Scientist: The target is an NADPH-dependent FMN reductase-like domain-containing protein from Erysipelotrichales.

Target sequence: MMELVLNDTMYRYQPKHSQTLVDIRTMKLRGCLGCGACTEKKEYAGRCALQDDMQTLYPMIAKCERLVFICKLRYGCCSTKCKCILDRMAVLGQQEYIIRNKELMKRGWKTPLQEIAFFIPGEPSLKEKQVFQEWLQEVHGIIAGTRMSVTYLSKETAL

Starting minibinder: MSLEEMAKEVKKAAKEGDEDKAYELLRDFLIASFRSVYEGKGEEAYKLLEEILEAREKKFGRN

Backbone model:
């Protein structure tokens, strides 16, 4: 079981034997443009056209079964970097969109990915947790077949 | 309602101190922006989101 942990915080997470830990705080990551190049143009062959640090993450994300984001909530949002990564993972999805409940959605992943988890330090407020959970539920409805989970980390656990 | 108009409403509610409304409008913005990225509006969505978050953090501090 391969797990990838992307840490966008100062939280000192201790990776388990099955986990690769990457510090993403200084990575340069643009957001997904929605341009369609990765699905429509043969020269990209399922790769994002944007050339930044996301290109170093793709090989690791493509191998993992569980992807973990460590980020603080910003008024209920995940970090902008984690959002950019999640959005740009669309290139790893199946080429076809489907319609379910009159919503357009991806069919799943062409990688072994099965779970996306968020580990949230910083003791967010109840309102922040509610906003994040509602947003995450919407994301889950769009990314069919992927388990999504949240764990709120206490300041007393350095792990 | 456009993402720009939604972002203005989030910032307005936050400036007025109506925290419950600000969080509701932010939730709605986040959901709309997620879908808008895949419709080709990604640069605007990320820019507006960052403006909302930075304005809030400047006023009340970062987490």
């Amino acid at each position: 079981m391969m797990e990838l942990v992307l840490n966008d915080t100062m939280y000192r997470y201790q990776p388990k034997h099955s986990q690769t830990l990457v510090d993403i705080r200084t990575m340069k990551l643009r957001g997904c443009l929605g341009c369609g190049a990765c699905t429509e143009k043969k020269e990209y062959a399922g790769r994002c056209a944007l050339q930044d640090d996301m290109q170093t993450l793709y090989p690791m994300i493509a191998k993992c079964e569980r992807l973990v984001f460590i980020c603080k909530l910003r008024y209920g949002c995940c970090s902008t970097k984690c959002k950019c990564i999640l959005d740009r993972m669309a290139v790893l999805g199946q080429q076809e969109y489907i319609i379910r409940n009159k919503e357009l959605m991806k069919r799943g992943w062409k990688t072994p990915l099965q779970e996306i988890a968020f580990f949230i330090p910083g003791e967010p407020s109840l309102k922040e947790k509610q906003v994040f959970q509602e947003w995450l539920q919407e994301v889950h409805g769009i990314i069919a077949g992927t388990r999504m989970s949240v764990t709120y980390l206490s300041k007393e656990t350095a792990l | 309602m456009s993402l720009e108009e939604m972002a203005k409403e989030v910032k307005k509610a936050a400036k007025e101190g109506d925290e419950d409304k600000a969080y509701e409008l932010l939730r709605d913005f986040l959901i709309a922006s997620f879908r808008s990225v895949y419709e080709g509006k990604g640069e605007e969505a990320y820019k507006l989101l960052e403006e909302i978050l930075e304005a809030r953090e400047k006023k009340f501090g970062r987490n």

Colleague: All structures and binding outcomes here are computed by a model rather than measured.

Scientist: What does R27Q, in the binder's second helix, do?

Colleague: It is predicted to weaken binding. Arg27 forms a salt bridge with the target's Glu134 and lies against Val131. Glutamine hydrogen-bonds to Glu134 but leaves Val131, and a neutral amide is probably a poor substitute for the positive charge.

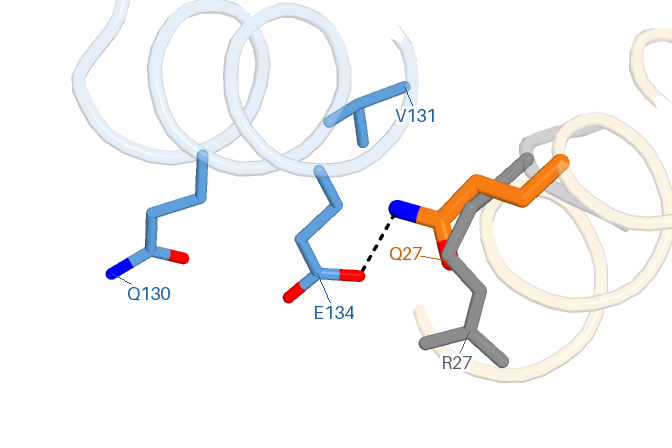
R27Q near Gln130, Val131 and Glu134, with the old side chain gray, the new one orange and target residues blue. These views use one predicted model apiece and draw its polar contacts as dashes; the description keeps to bonds found in a majority of the models.

Scientist: And L26S, one position earlier?

Colleague: The calculation disfavors it. Leu26 rests on the target's Tyr75 and Cys77, whereas with serine the model finds no reliable binding arrangement. A small polar group presumably leaves that hydrophobic patch uncovered.

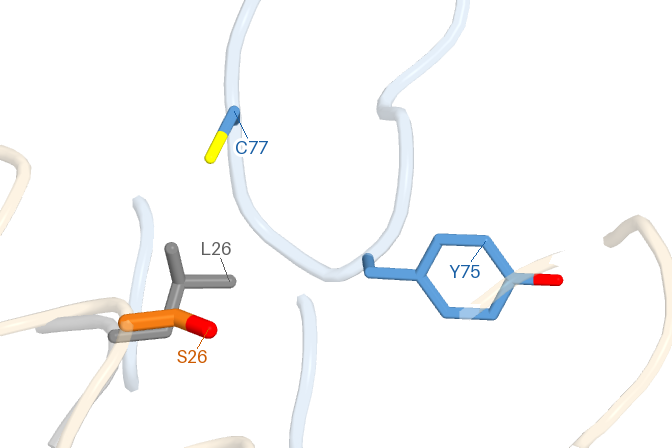
L26S beside the target's Tyr75 and Cys77.

Scientist: How does R27H fare?

Colleague: That design is less likely to bind, by the model. Histidine only grazes the target's Glu134 and Glu138. Shorter and mostly neutral, it seems unable to replace arginine's salt bridge.

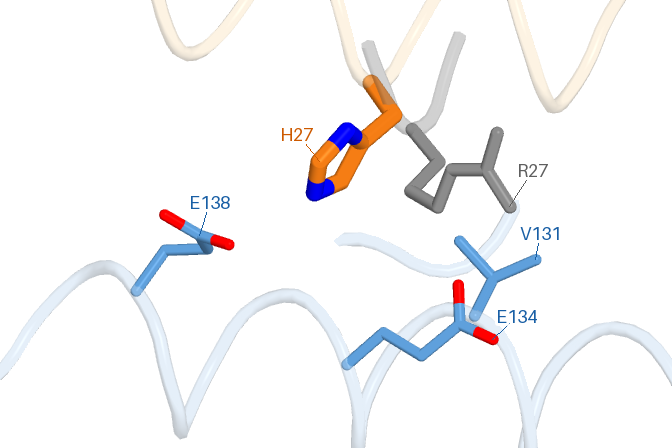
R27H with target residues Val131, Glu134 and Glu138.

Scientist: What about E57D, in the third helix?

Colleague: It is predicted to be tolerated, with no real gain, so the baseline stays. Aspartate keeps glutamate's salt bridge to the target's Arg74 and hydrogen-bonds to Tyr75, where glutamate simply packs. Elsewhere, the binder's Phe60 gains contact with Tyr75, while its Tyr46 loses a hydrogen bond to the target's Cys32 backbone.

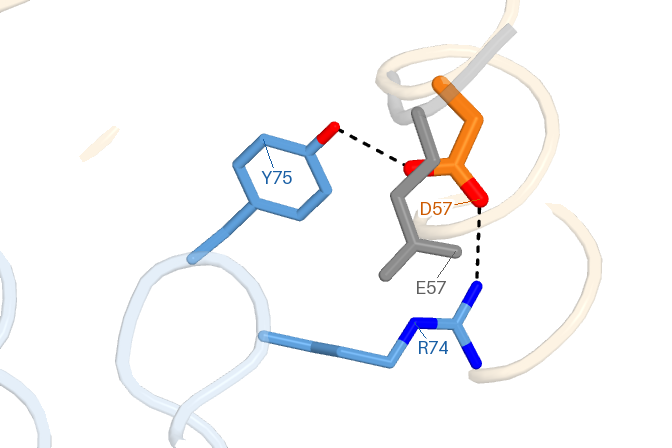
E57D beside the target's Arg74 and Tyr75.

Scientist: And E57A at the same position?

Colleague: The change is predicted to be harmful, and the binder's placement becomes uncertain. Alanine has neither the reach nor the polar end with which Glu57 meets the target's Arg74 and Tyr75, which may explain it.

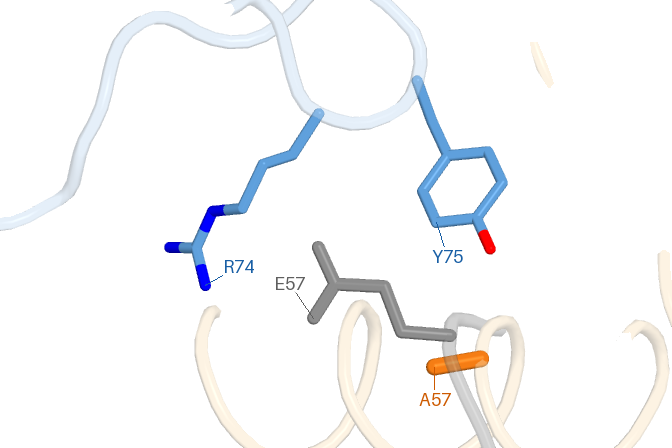
E57A with target residues Arg74 and Tyr75.

Scientist: What happens with G40E, in the loop between those helices?

Colleague: It is predicted to be severely damaging. The binder's Gly40 just brushes the target's Leu33 and Gly34, and with glutamate no convincing complex emerges. There may be no room for a side chain, or the turn may need glycine's unusual backbone freedom.

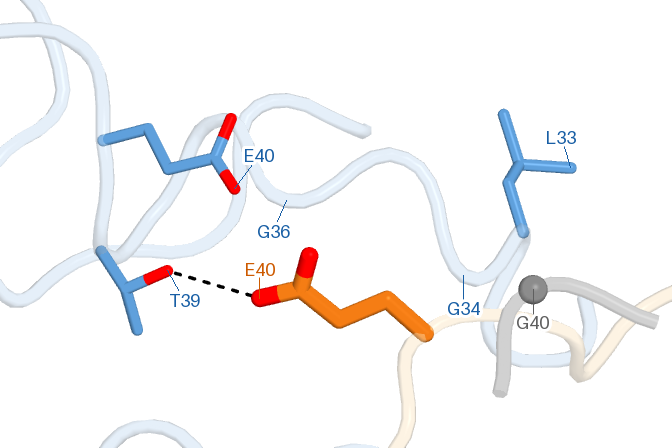
The binder's G40E near the target's Leu33, Gly34, Gly36, Thr39 and Glu40.

Scientist: What does the model make of E57M?

Colleague: It strongly disfavors the change and cannot position the binder with confidence. Methionine has the length to reach the target's Arg74 and Tyr75 but is nonpolar, so length alone appears insufficient here.

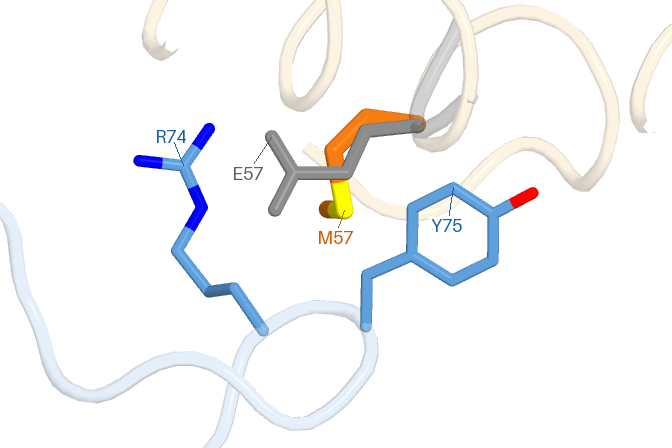
E57M next to the target's Arg74 and Tyr75.

Scientist: And an aromatic ring, with R27Y?

Colleague: Binding is predicted to weaken. Tyrosine leans on the target's Glu134 without a salt bridge. Two other bridges also go, from the binder's Asp20 to Lys127 and from its Arg35 to Glu138. Every replacement so far points to the value of arginine's charge.

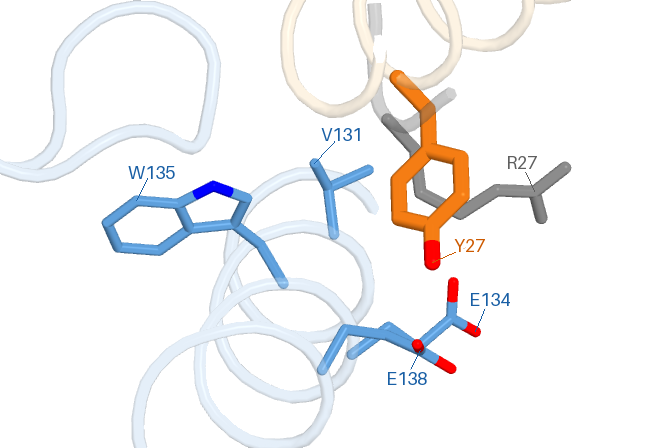
R27Y among the target's Val131, Glu134, Trp135 and Glu138.

Scientist: How about L53Y, in the third helix?

Colleague: The calculation disfavors it. Leu53 fits against the target's Arg74, Tyr75 and Cys77. Tyrosine adds a hydrogen bond to the Arg74 backbone but gives up Cys77, and the binder's distant Asp20 loses its salt bridge. The ring may shift how the binder sits.

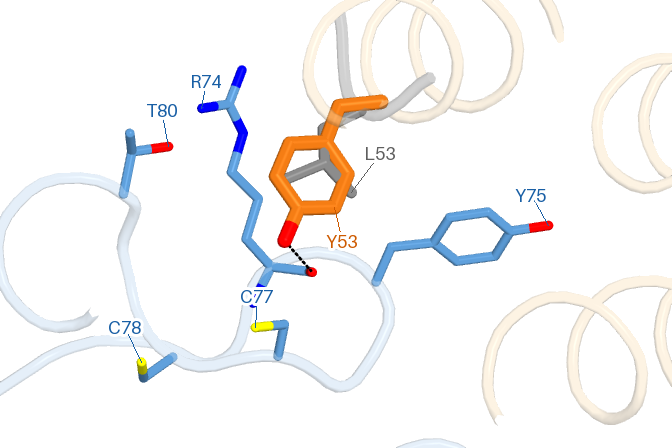
L53Y with target residues Arg74, Tyr75, Cys77, Cys78 and Thr80.

Scientist: What about a smaller ring, L53H?

Colleague: It is predicted to be damaging, leaving the bound arrangement in doubt. Flat, polar histidine probably suits the surface around the target's Tyr75 and Cys77 less well than branched, oily leucine.

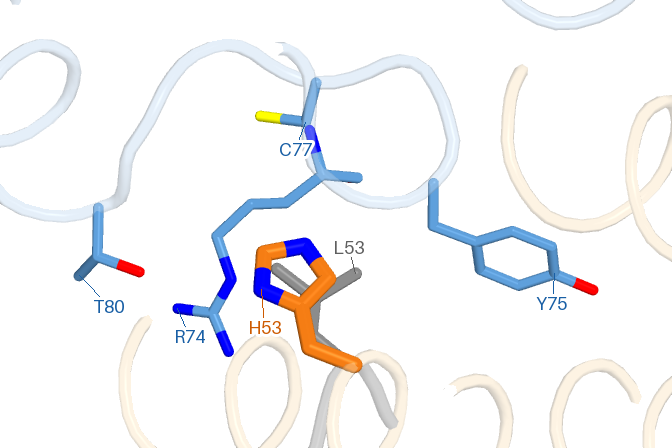
L53H near the target's Arg74, Tyr75, Cys77 and Thr80.

Scientist: What comes of F34Y, in the second helix?

Colleague: It is predicted to strengthen binding and becomes the baseline. Tyrosine keeps phenylalanine's contacts with the target's Val139 and Ile142, and the binder's Tyr38 now also rests against Asp87. The added hydroxyl shows no hydrogen bond to the target, so the contacts explain the gain only partly.

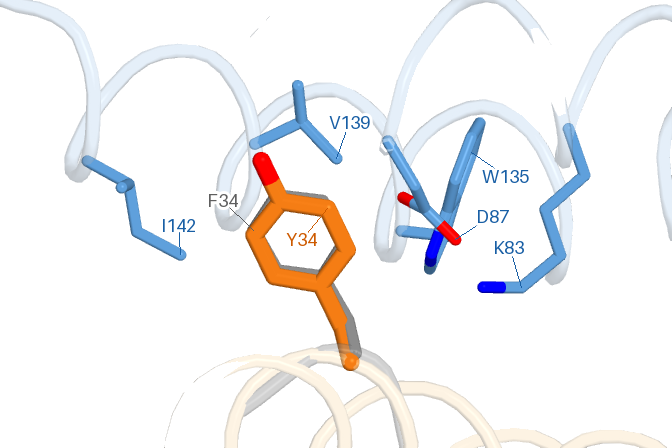
F34Y among the target's Lys83, Asp87, Trp135, Val139 and Ile142.

Scientist: And L30M, a helical turn away?

Colleague: By the model, it is less likely to bind than the new baseline. Methionine retains leucine's contacts with the target's Cys77 and Trp135 and also reaches Lys83. Those contacts don't explain the loss, though a more flexible chain may cost more to hold still.

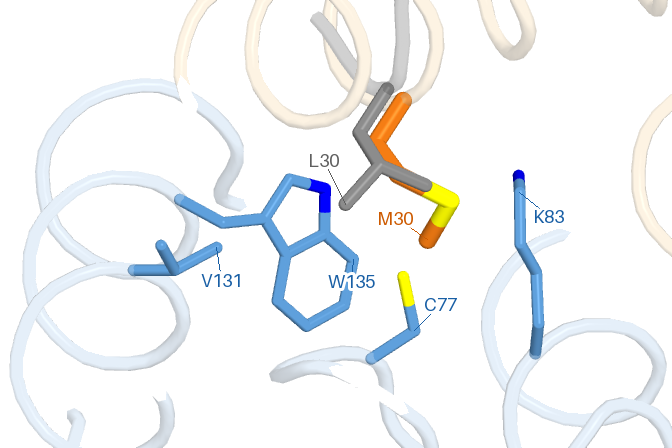
L30M with target residues Cys77, Lys83, Val131 and Trp135.

Scientist: How does L53F do?

Colleague: This change is predicted to be harmful. In this baseline Leu53 touches the target's Arg74 and Tyr75, and phenylalanine adds Cys77, to no benefit. With all three rings disfavored, leucine's shape seems to matter beyond its hydrophobicity.

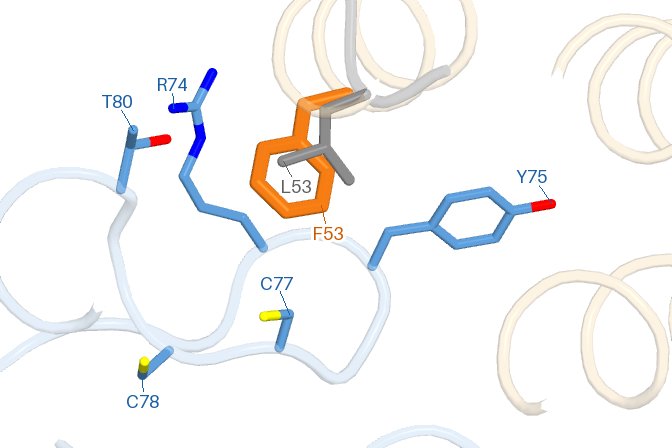
L53F beside the target's Arg74, Tyr75, Cys77, Cys78 and Thr80.

Scientist: What about Y23N, early in the second helix?

Colleague: It is predicted to weaken binding sharply. Tyr23 spans the target's Tyr75, Lys127, Glu128 and Val131, linking a loop and a helix. Asparagine is probably too small to cover that surface, and the model no longer settles on a binding mode.

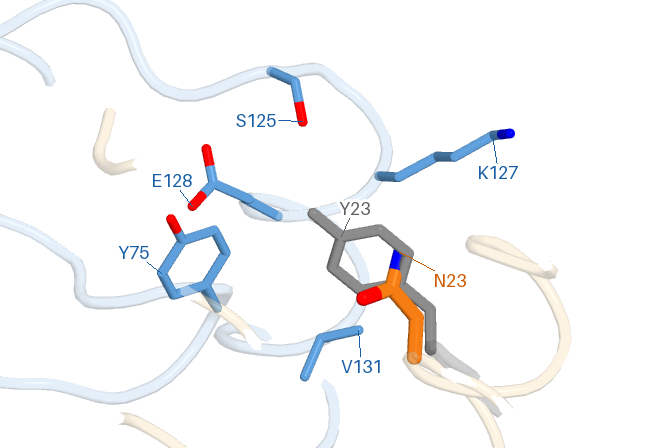
Y23N near the target's Tyr75, Ser125, Lys127, Glu128 and Val131.

Scientist: And R56F, in the third helix?

Colleague: The calculation favors it, so it joins F34Y in the baseline. Arg56 hydrogen-bonds to the target's Tyr75 and lies against it. Phenylalanine keeps only the packing, and a ring plausibly suits that aromatic neighbor better. The binder's Glu57 also picks up a hydrogen bond to Tyr75 and its Glu19 meets Lys127, although contacts with the target's Thr80, Lys83 and Cys84 drop away.

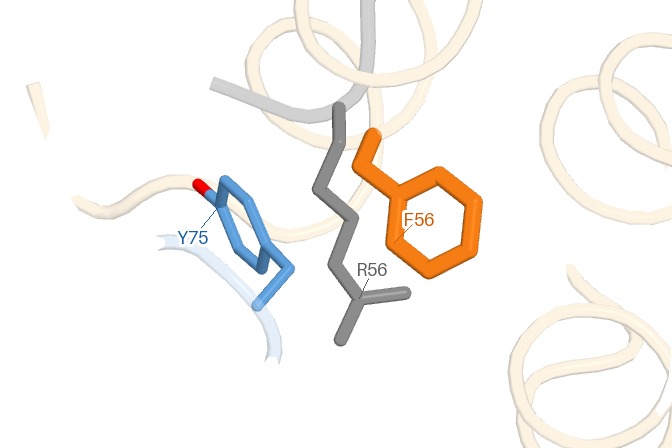
R56F next to the target's Tyr75.

Scientist: Does R62Q, in the binder's tail, matter?

Colleague: It is predicted to be harmless but no help, and isn't kept. Arg62 starts out near the target's like-charged Arg74, but in this baseline it has no lasting contact, nor does glutamine. There is apparently little repulsion to relieve.

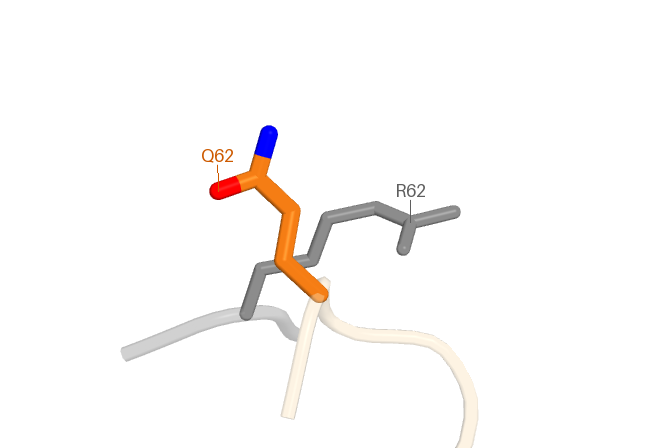
R62Q, with no target residue close enough to draw.

Scientist: What is the outcome for L30H?

Colleague: The model rates it less likely to bind. Histidine touches the target's Cys77 and Trp135 just as leucine does, but a polar ring is probably a poorer partner for them. Taken with methionine, this suggests that both shape and hydrophobicity count.

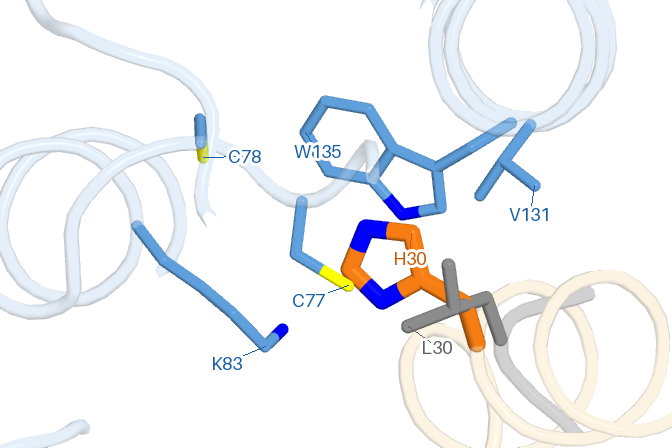
L30H among the target's Cys77, Cys78, Lys83, Val131 and Trp135.

Scientist: And K41E, at the start of the third helix?

Colleague: The change is predicted to be tolerated, leaving the baseline as it is. Neither lysine nor glutamate engages the target steadily, which likely explains why reversing the charge matters so little.

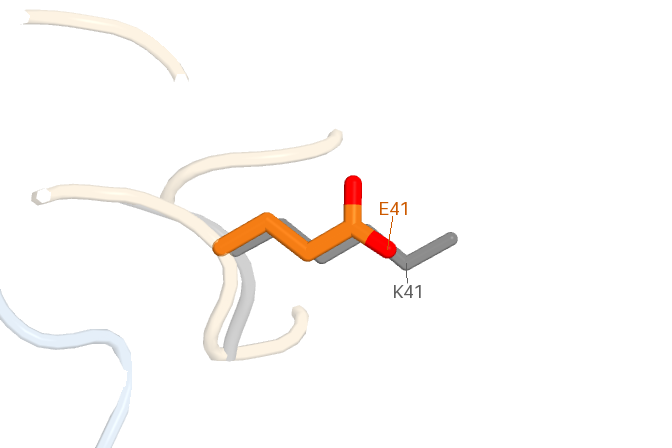
K41E, with no target residue near enough to show.

Scientist: What about the opposite reversal, E57K?

Colleague: Predicted binding is about the same, and glutamate stays. In this baseline Glu57 hydrogen-bonds to the target's Tyr75 and lies against it, with no bridge to Arg74. Lysine keeps the packing, while the binder's Glu50 regains a hydrogen bond to Thr80. Negative charge thus seems dispensable, though alanine and methionine, both tried on the starting design, suggest that polarity matters.

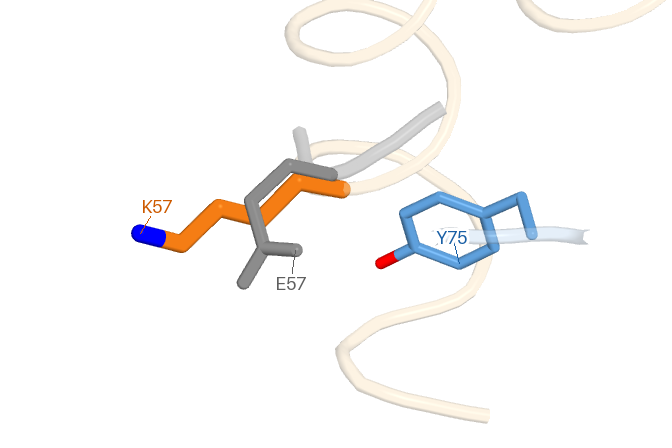
E57K beside the target's Tyr75.

Scientist: Which design is best overall?

Colleague: The one carrying F34Y and R56F, which is predicted to bind far better than the start, with a confidently modelled interface.

Final sequence: MSLEEMAKEVKKAAKEGDEDKAYELLRDFLIASYRSVYEGKGEEAYKLLEEILEAFEKKFGRN

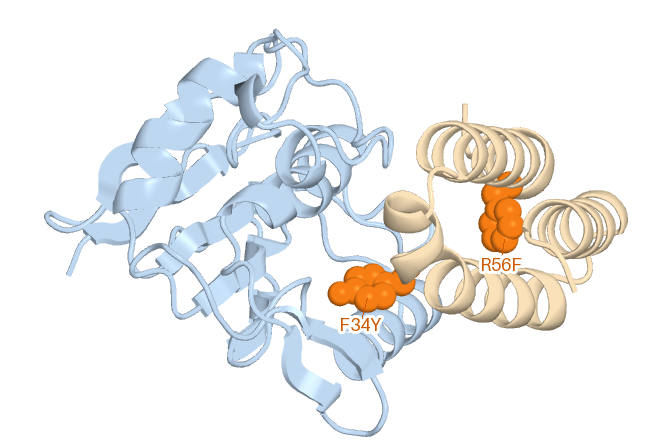
The final complex, with the target pale blue, the binder pale orange and the changed side chains as orange spheres.

Scientist: So what does this target want from a binder?

Colleague: The predictions favor hydrophobic cover around the target's Tyr75, Cys77 and Trp135, supplied by the binder's Tyr23 and Phe56 and by leucines at 26, 30 and 53. They favor arginine at 27 opposite the target's Glu134, glycine at 40 and a charged residue of either sign at 57. Tyrosine is preferred at 34, although it has no steady target contact in the final model.

The binder's Tyr38 and Tyr46 hydrogen-bond around the target's Cys32 and Asp87, and its Asp20, Arg35 and Glu50 form salt bridges, but none of these is tested by a change. Positions 41 and 62 appear permissive.

The predictions argue against small polar residues at 23 or 26, neutral ones at 27, methionine or histidine at 30, glutamate at 40, rings at 53 and nonpolar residues at 57, even where a change adds contacts.